The target was the arsenical resistance operon repressor.

Target sequence: MSYKELSTILKILSDSSRLEILDLLSCGELCACDLLEHFQFSQPTLSHHMKSLVDNELVTTRKDGNKHWYQLNHAILDDIIQNLNIINTSNQRCVCKNVKSGDC

Starting minibinder sequence: SKAARIQDVKDYYFSESWDANEAIAKVLDNDALGEGEKAARVAALQALLPQLEREKQEKIQAIRNQ

Predicted starting complex, target first:
């Protein structure tokens, strides 16, 4: 993914509540009622968090009868980790290869 | 049982209120809408929430009276 796409996802992740939601989902699928029981949020607040996570593909959702189920998207998290690792390593894909330190 | 039927009513109205709150979030995140349009659509959706709560309580009371 591009740095622009990565920046968008990192902005979504920059909320402590959204990070905790992802951690809760790491053990398996949960419904909206399970998530609400864990937090002191109103439904509007939690629903907004879940929409942000689903829109950015960090979480997937399905409705089964009267239950709204949410599941962590492990593939997108792995992709985020992999793209951050480019910054943490010196390789051919980093932007620093054409920069001469101290030439200003 | 009355308890099982009451729980089914609670689950249904939880789902309906959750759907309304999702719709509110979608309106608020829609950058194509002006602030006046957002406020009008949010107000209409927010008005559904107390209606759903009244319907829920009426259905629960009807079950209890059977």
């Amino acid at each position: 993914m591009s740095y622009k796409e990565l920046s968008t996802i990192l902005k979504i992740l920059s909320d402590s509540s959204r990070l905790e939601i992802l951690d809760l989902l790491s053990c398996g699928e949960l419904c909206a009622c399970d998530l609400l029981e864990h937090f002191q949020f109103s439904q509007p607040t939690l629903s907004h968090h879940m929409k942000s996570l689903v829109d950015n593909e960090l979480v997937t959702t399905r409705k089964d009868g009267n239950k709204h189920w949410y599941q962590l998207n492990h593939a997108i998290l792995d992709d985020i980790i992999q793209n951050l690792n480019i910054i943490n390593t010196s390789n051919q894909r980093c932007v620093c290869k054409n920069v001469k330190s101290g030439d200003c | 049982s009355k308890a099982a039927r009451i729980q089914d009513v609670k689950d249904y109205y939880f789902s309906e209120s959750w759907d309304a709150n999702e719709a509110i979030a979608k309106v608020l995140d829609n950058d194509a809408l002006g602030e006046g349009e957002k406020a009008a659509r949010v107000a209409a959706l927010q008005a559904l929430l107390p209606q759903l709560e009244r319907e829920k309580q009426e259905k629960i009371q009807a079950i209890r009276n059977q």

Every structure and binding outcome described here was predicted by computation rather than measured.

## Mutant 1: Ser17

The first swap put glycine in place of the binder's Ser17, which sat in helix 1 and only grazed the target's Gln43. In the prediction, it appeared to be neutral for binding. Glycine grazed Gln43 too, so there was probably little to lose. The starting design remained the parent, the sequence on which the next mutant was built.

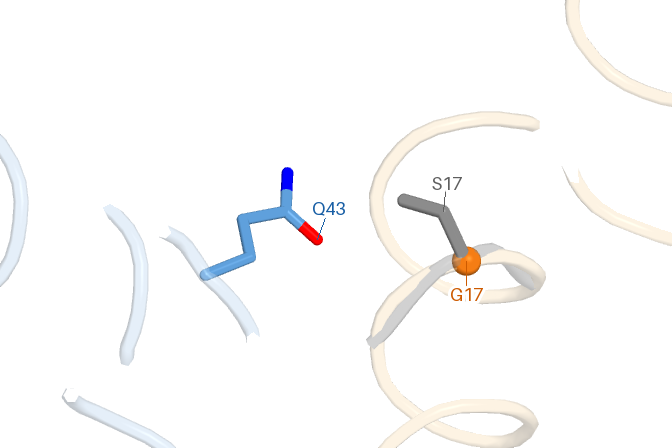
Glycine in place of Ser17 beside target Gln43, with the old side chain gray, the new orange and target residues blue. Throughout, dashed lines are the polar contacts of just the one model drawn; the text follows the consensus of the predictions, so the two can differ.

## Mutant 2: Glu22

Aspartate went in place of Glu22, which hydrogen-bonded to target Tyr70 and made a backbone hydrogen bond with Ser47. The computed verdict was an equivalent binder, and the parent stayed. The shorter acid merely brushed target Ser47 and Lys51, suggesting that glutamate's bonds had contributed little.

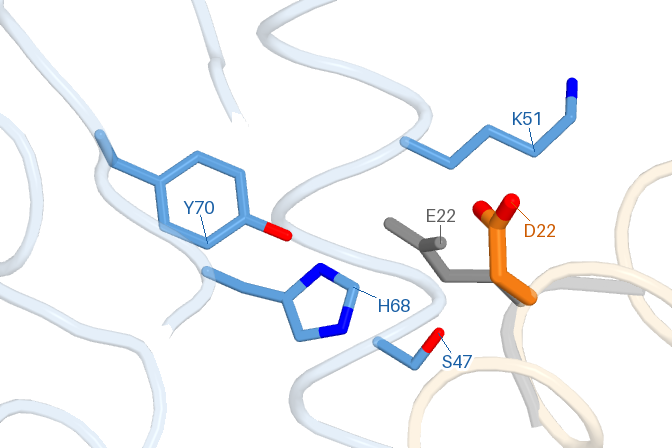
Aspartate in place of Glu22, with target Ser47, Lys51, His68 and Tyr70.

## Mutant 3: Tyr12 and Phe14

This mutant carried histidine in place of Tyr12, which rested on the target's loop residue Asn66, and threonine in place of Phe14, which lay against target Ala32, Cys33, Leu36 and Gln43. It showed far poorer predicted binding and was dropped. No reliable bound structure emerged. Threonine may have covered that largely nonpolar patch poorly, but neither swap was tested alone.

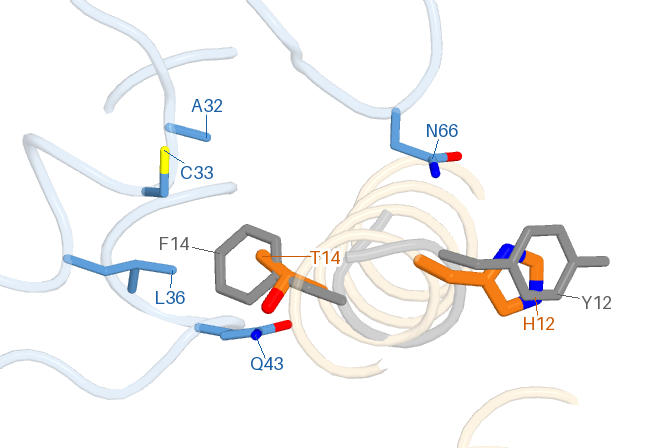
Histidine and threonine in place of Tyr12 and Phe14, with target Ala32, Cys33, Leu36, Gln43 and Asn66.

## Mutant 4: Phe14 and Asn21

Tryptophan went in place of Phe14, over the same patch, and histidine in place of Asn21, which touched target Gln43 and Pro44. On this prediction, the pair would make binding much weaker, so neither was kept. The binder could not be placed with confidence. Both side chains had grown, and either might have crowded the interface.

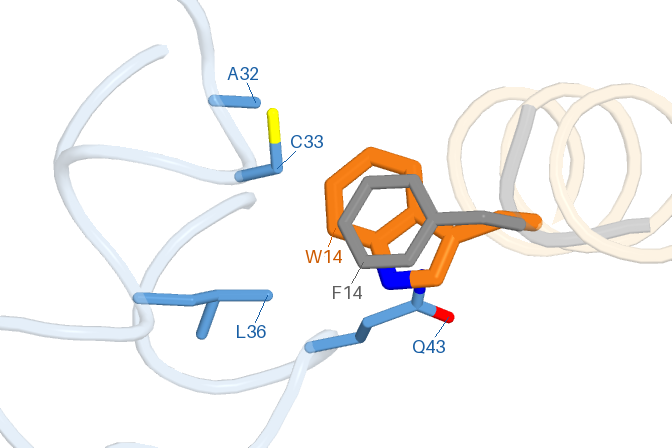
Tryptophan in place of Phe14, with target Ala32, Cys33, Leu36 and Gln43.

## Mutant 5: Ser15

Asparagine went in place of Ser15, which nestled against target Asn66 and hydrogen-bonded to His68. The model suggested that this hindered recognition of the target, and serine stayed. The new contacts were uncertain, though an amide may have needed more room than the site offered.

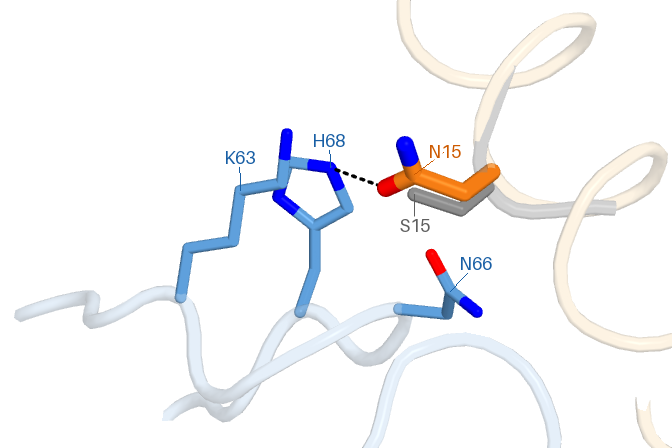
Asparagine in place of Ser15, with target Lys63, Asn66 and His68.

## Mutant 6: Trp18

Next came glutamate in place of Trp18, which contacted target Ala32, Gln43, Leu46, Ser47, Met50, His68 and Tyr70, also hydrogen-bonding to the last. The predicted effect on binding was strongly negative, and the swap was discarded. No dependable complex was obtained. Glutamate probably could not replace the broad indole surface, and burying a charge beside leucine and methionine is costly.

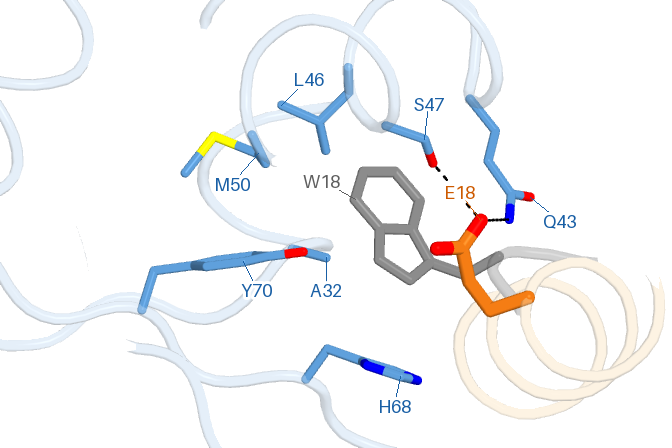
Glutamate in place of Trp18, with target Ala32, Gln43, Leu46, Ser47, Met50, His68 and Tyr70.

## Mutant 7: Ala25

Farther along helix 1, leucine went in place of Ala25, which touched only target Lys51. The swap appeared to boost predicted binding greatly, and this mutant became the parent. Leucine reached target Ser47 and His48 as well as Lys51, while binder Asp29 also settled against that lysine. The longer nonpolar side chain likely filled space that alanine's methyl had left open.

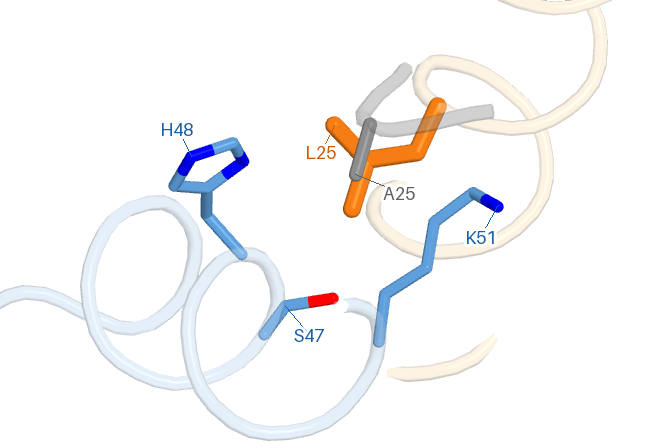
Leucine in place of Ala25, with target Ser47, His48 and Lys51.

## Mutant 8: Ser15 and Asp19

Threonine in place of Ser15 came with leucine in place of Asp19. Both old residues hydrogen-bonded to target His68; the serine also touched Asn66, and the aspartate formed a salt bridge with Lys63. The modelled verdict was a severely impaired binder, leaving the parent unchanged. Its placement was unreliable. Leucine could supply neither of aspartate's polar interactions, but threonine's extra methyl may also have mattered.

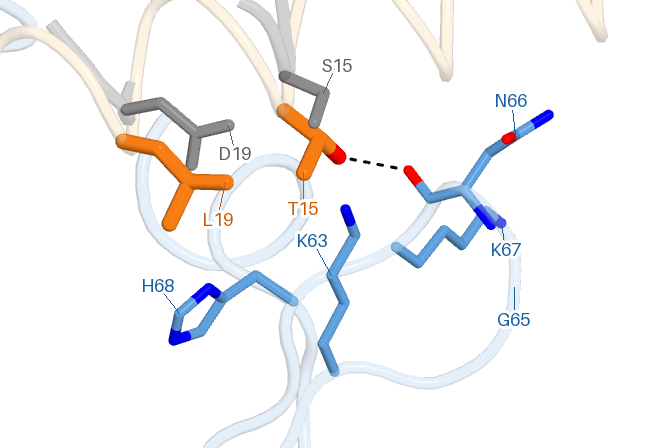
Threonine and leucine in place of Ser15 and Asp19, with target Lys63, Gly65, Asn66, Lys67 and His68.

## Mutant 9: Asn21

Valine went in place of Asn21, which in this parent lay against target Gln43 and Pro44 and hydrogen-bonded to Gln43. The mutant showed much poorer predicted binding and was set aside. Valine retained only Pro44. Binder Trp18 lost its backbone hydrogen bond with Gln43, and Ser17 exchanged its bond to that residue for a backbone one. Asparagine had plausibly helped organize this polar cluster.

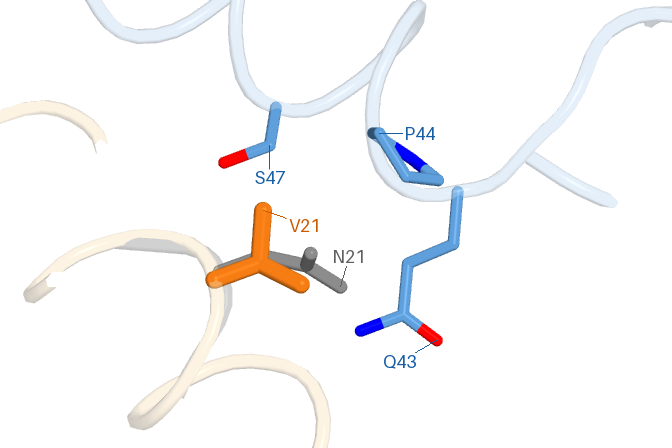
Valine in place of Asn21, with target Gln43, Pro44 and Ser47.

## Mutant 10: Ser15

Aspartate went in place of Ser15, the neighbor of target Asn66 and His68. On this prediction, binding would be far weaker, so serine was retained. Aspartate kept both contacts and added a salt bridge with target Lys63, but binder Asn21 no longer rested on Gln43, nor Asp29 on Lys51. The local contacts did not explain the drop. A larger side chain, charged and a turn from binder Asp19, may have shifted the helix.

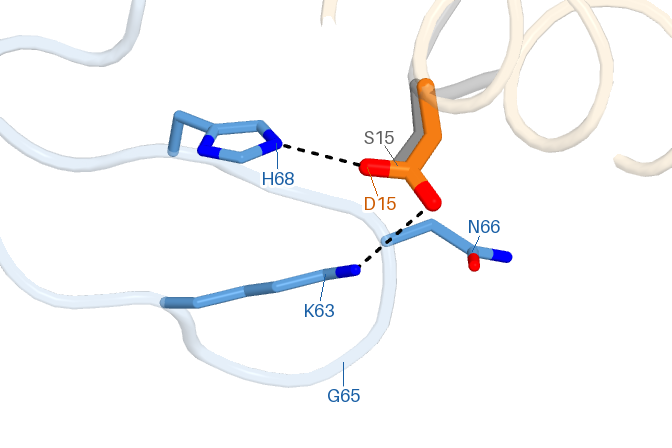
Aspartate in place of Ser15, with target Lys63, Gly65, Asn66 and His68.

## Mutant 11: Ser17

This mutant had glutamine in place of Ser17, which in the parent hydrogen-bonded to target Gln43. The model suggested that recognition was essentially unaffected, and the parent stood. Glutamine made that bond too, while binder Ser15 lost its bond to target His68. Together with the glycine result, this pointed to a fairly tolerant position.

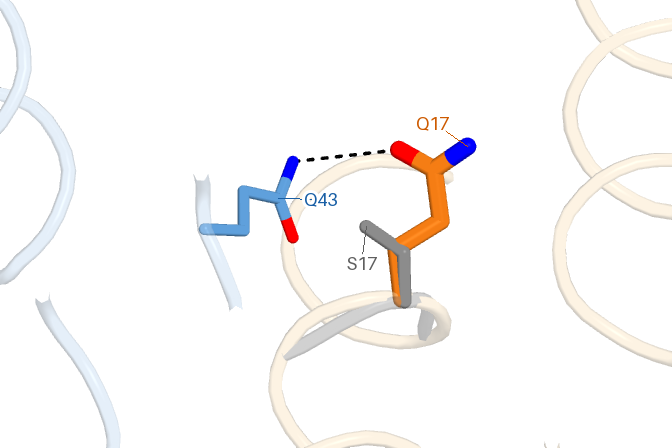
Glutamine in place of Ser17, with target Gln43.

## Mutant 12: Tyr12 and Ser17

Leucine went in place of Tyr12, beside target Asn66, and tyrosine in place of Ser17, the hydrogen-bond partner of target Gln43. The computed effect on binding was negative, and neither was carried forward. Leucine still met Asn66, while tyrosine leaned on Gln43 without bonding. Binder Asn21 lost its hold on Gln43, and Asp29 its close packing with Lys51. The ring may have displaced Asn21, although the swaps were not separated.

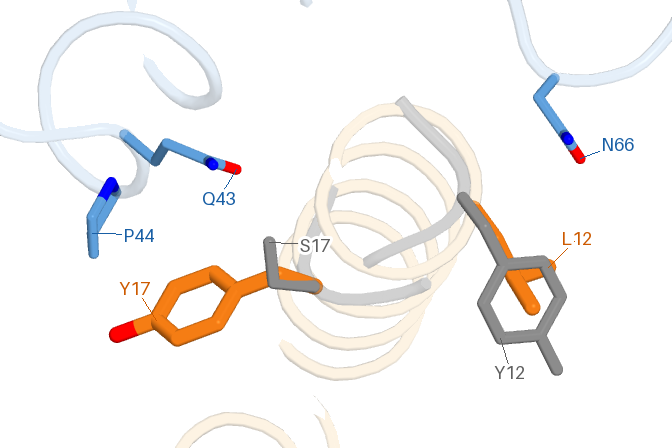
Leucine and tyrosine in place of Tyr12 and Ser17, with target Gln43, Pro44 and Asn66.

## Mutant 13: Phe14 and Glu22

Leucine in place of Phe14 came with tryptophan in place of Glu22. In the parent, the phenylalanine covered target Ala32, Cys33 and Leu36, and the glutamate hydrogen-bonded to Tyr70. In the prediction, the pair appeared to boost binding greatly, and both joined Leu25 in the new parent.

Leu14 met target Cys33, Leu36 and Gln43, and Trp22 spread across target Met50, Lys51, Val54 and Tyr70. Binder Trp18 gained contact with Leu36, while Asp29 kept its salt bridge to Lys51 but stopped packing there. Burying more nonpolar surface was a likely benefit, though neither swap could be credited alone.

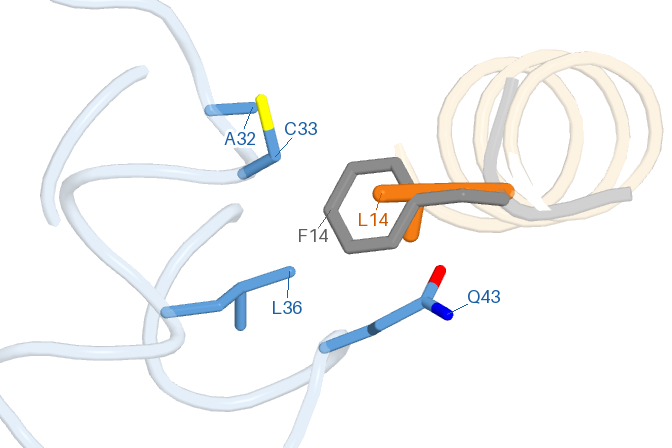
Leucine in place of Phe14, with target Ala32, Cys33, Leu36 and Gln43.

## Mutant 14: Ser15 and Trp22

Tyrosine went in place of Ser15, now touching only target Asn66, and glutamine in place of Trp22, which covered target Met50, Lys51, Val54 and Tyr70. The predicted verdict was a greatly impaired binder, and both swaps were dropped. The bound arrangement was unresolved. Crowding at position 15, lost nonpolar contact at 22, or both could have been responsible.

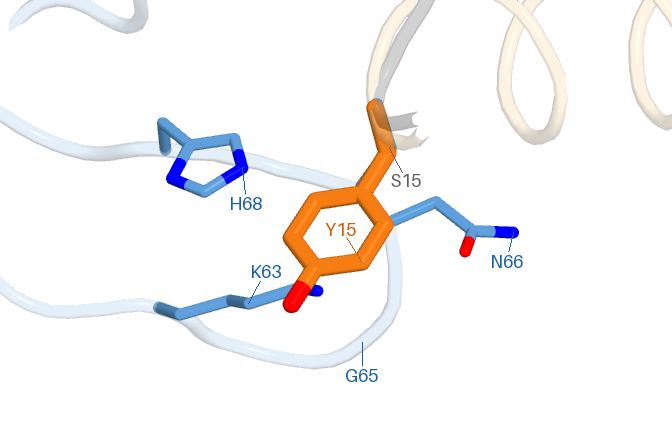
Tyrosine in place of Ser15, laid onto the parent's pose, with target Lys63, Gly65, Asn66 and His68.

## Mutant 15: Leu25

Tyrosine went in place of Leu25, which lay against target Ser47, His48 and Lys51. The mutant showed poorer computed binding, so leucine stayed. Tyrosine kept His48 and Lys51, gave up Ser47, and reached target Pro44, hydrogen-bonding to its backbone. With alanine also behind leucine, the site seemed to prefer a medium-sized aliphatic group.

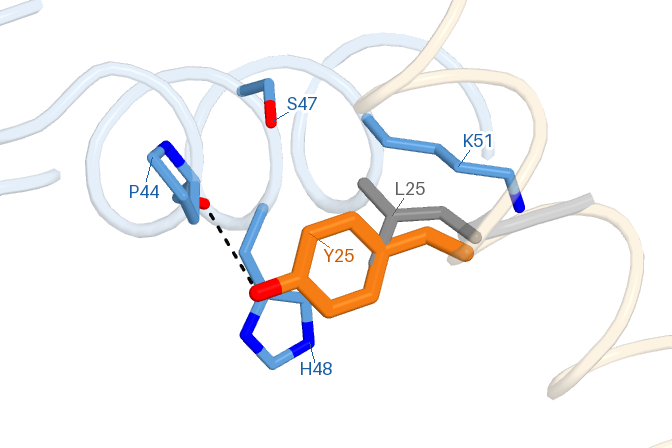
Tyrosine in place of Leu25, with target Pro44, Ser47, His48 and Lys51.

## Mutant 16: Binder Ala32 and Gln57

Glutamate went in place of the binder's own Ala32, in a loop, and alanine in place of its Gln57, in helix 2. Neither old residue touched the target consistently. On this prediction, binding would be about the same, and the parent was kept. The new residues also made no lasting contact, which probably explained the indifference.

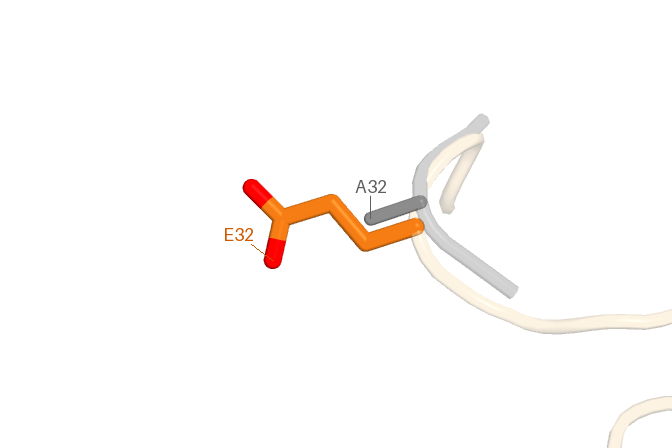
Glutamate in place of binder Ala32, with no target residue near enough to draw.

## Mutant 17: Asp29

Asparagine went in place of Asp29, which formed a salt bridge with target Lys51 but also sat near the like-charged target Asp55. The model suggested that this hindered recognition, and aspartate stayed. The neutral amide only skimmed both residues. Attraction to the lysine had apparently outweighed repulsion from the nearby acid.

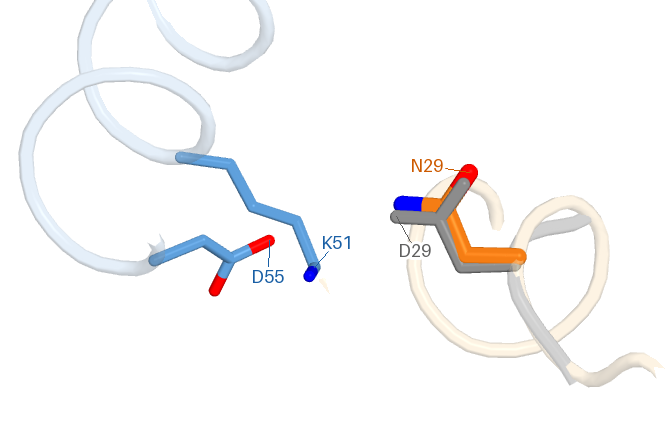
Asparagine in place of Asp29, with target Lys51 and Asp55.

## The final design

The best design was mutant 13, predicted to bind far better than the start. It carried leucine in place of Phe14, tryptophan in place of Glu22 and leucine in place of Ala25.

Final sequence: SKAARIQDVKDYYLSESWDANWAILKVLDNDALGEGEKAARVAALQALLPQLEREKQEKIQAIRNQ

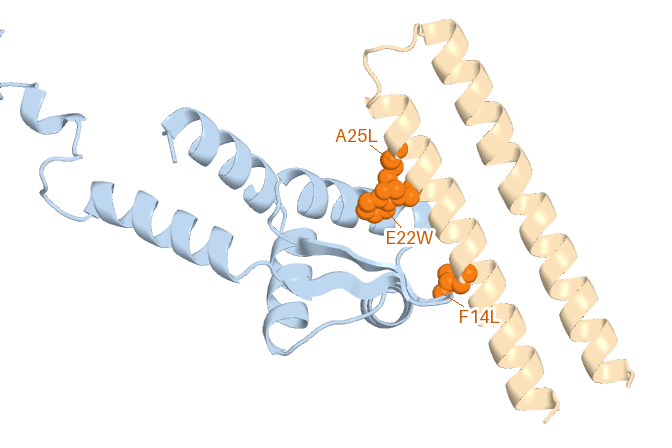
The final complex, with the target pale blue, the binder pale orange and side chains that differ from the start as orange spheres.

The predictions favored a nonpolar stripe along one face of binder helix 1. Trp18 was its center, spanning the target's helices and strand residues His68 and Tyr70. Leucine suited position 25 better than alanine or tyrosine, and Leu14 and Trp22, supported only as a pair, covered the patches around target Leu36 and Val54.

Around that stripe, the predictions favored a small serine at 15, asparagine at 21 beside target Gln43, and an acid at 29 facing target Lys51. Binder Asp11 and Asp19 paired with target Lys67 and Lys63, and Tyr12 rested on Asn66, though none was tested alone. Position 17 tolerated glycine or glutamine, and the swaps away from the interface changed little. The choices to avoid, on these predictions, were an acid at 18, valine at 21, loss of the charge at 29 and larger side chains at 15, even one that added a salt bridge.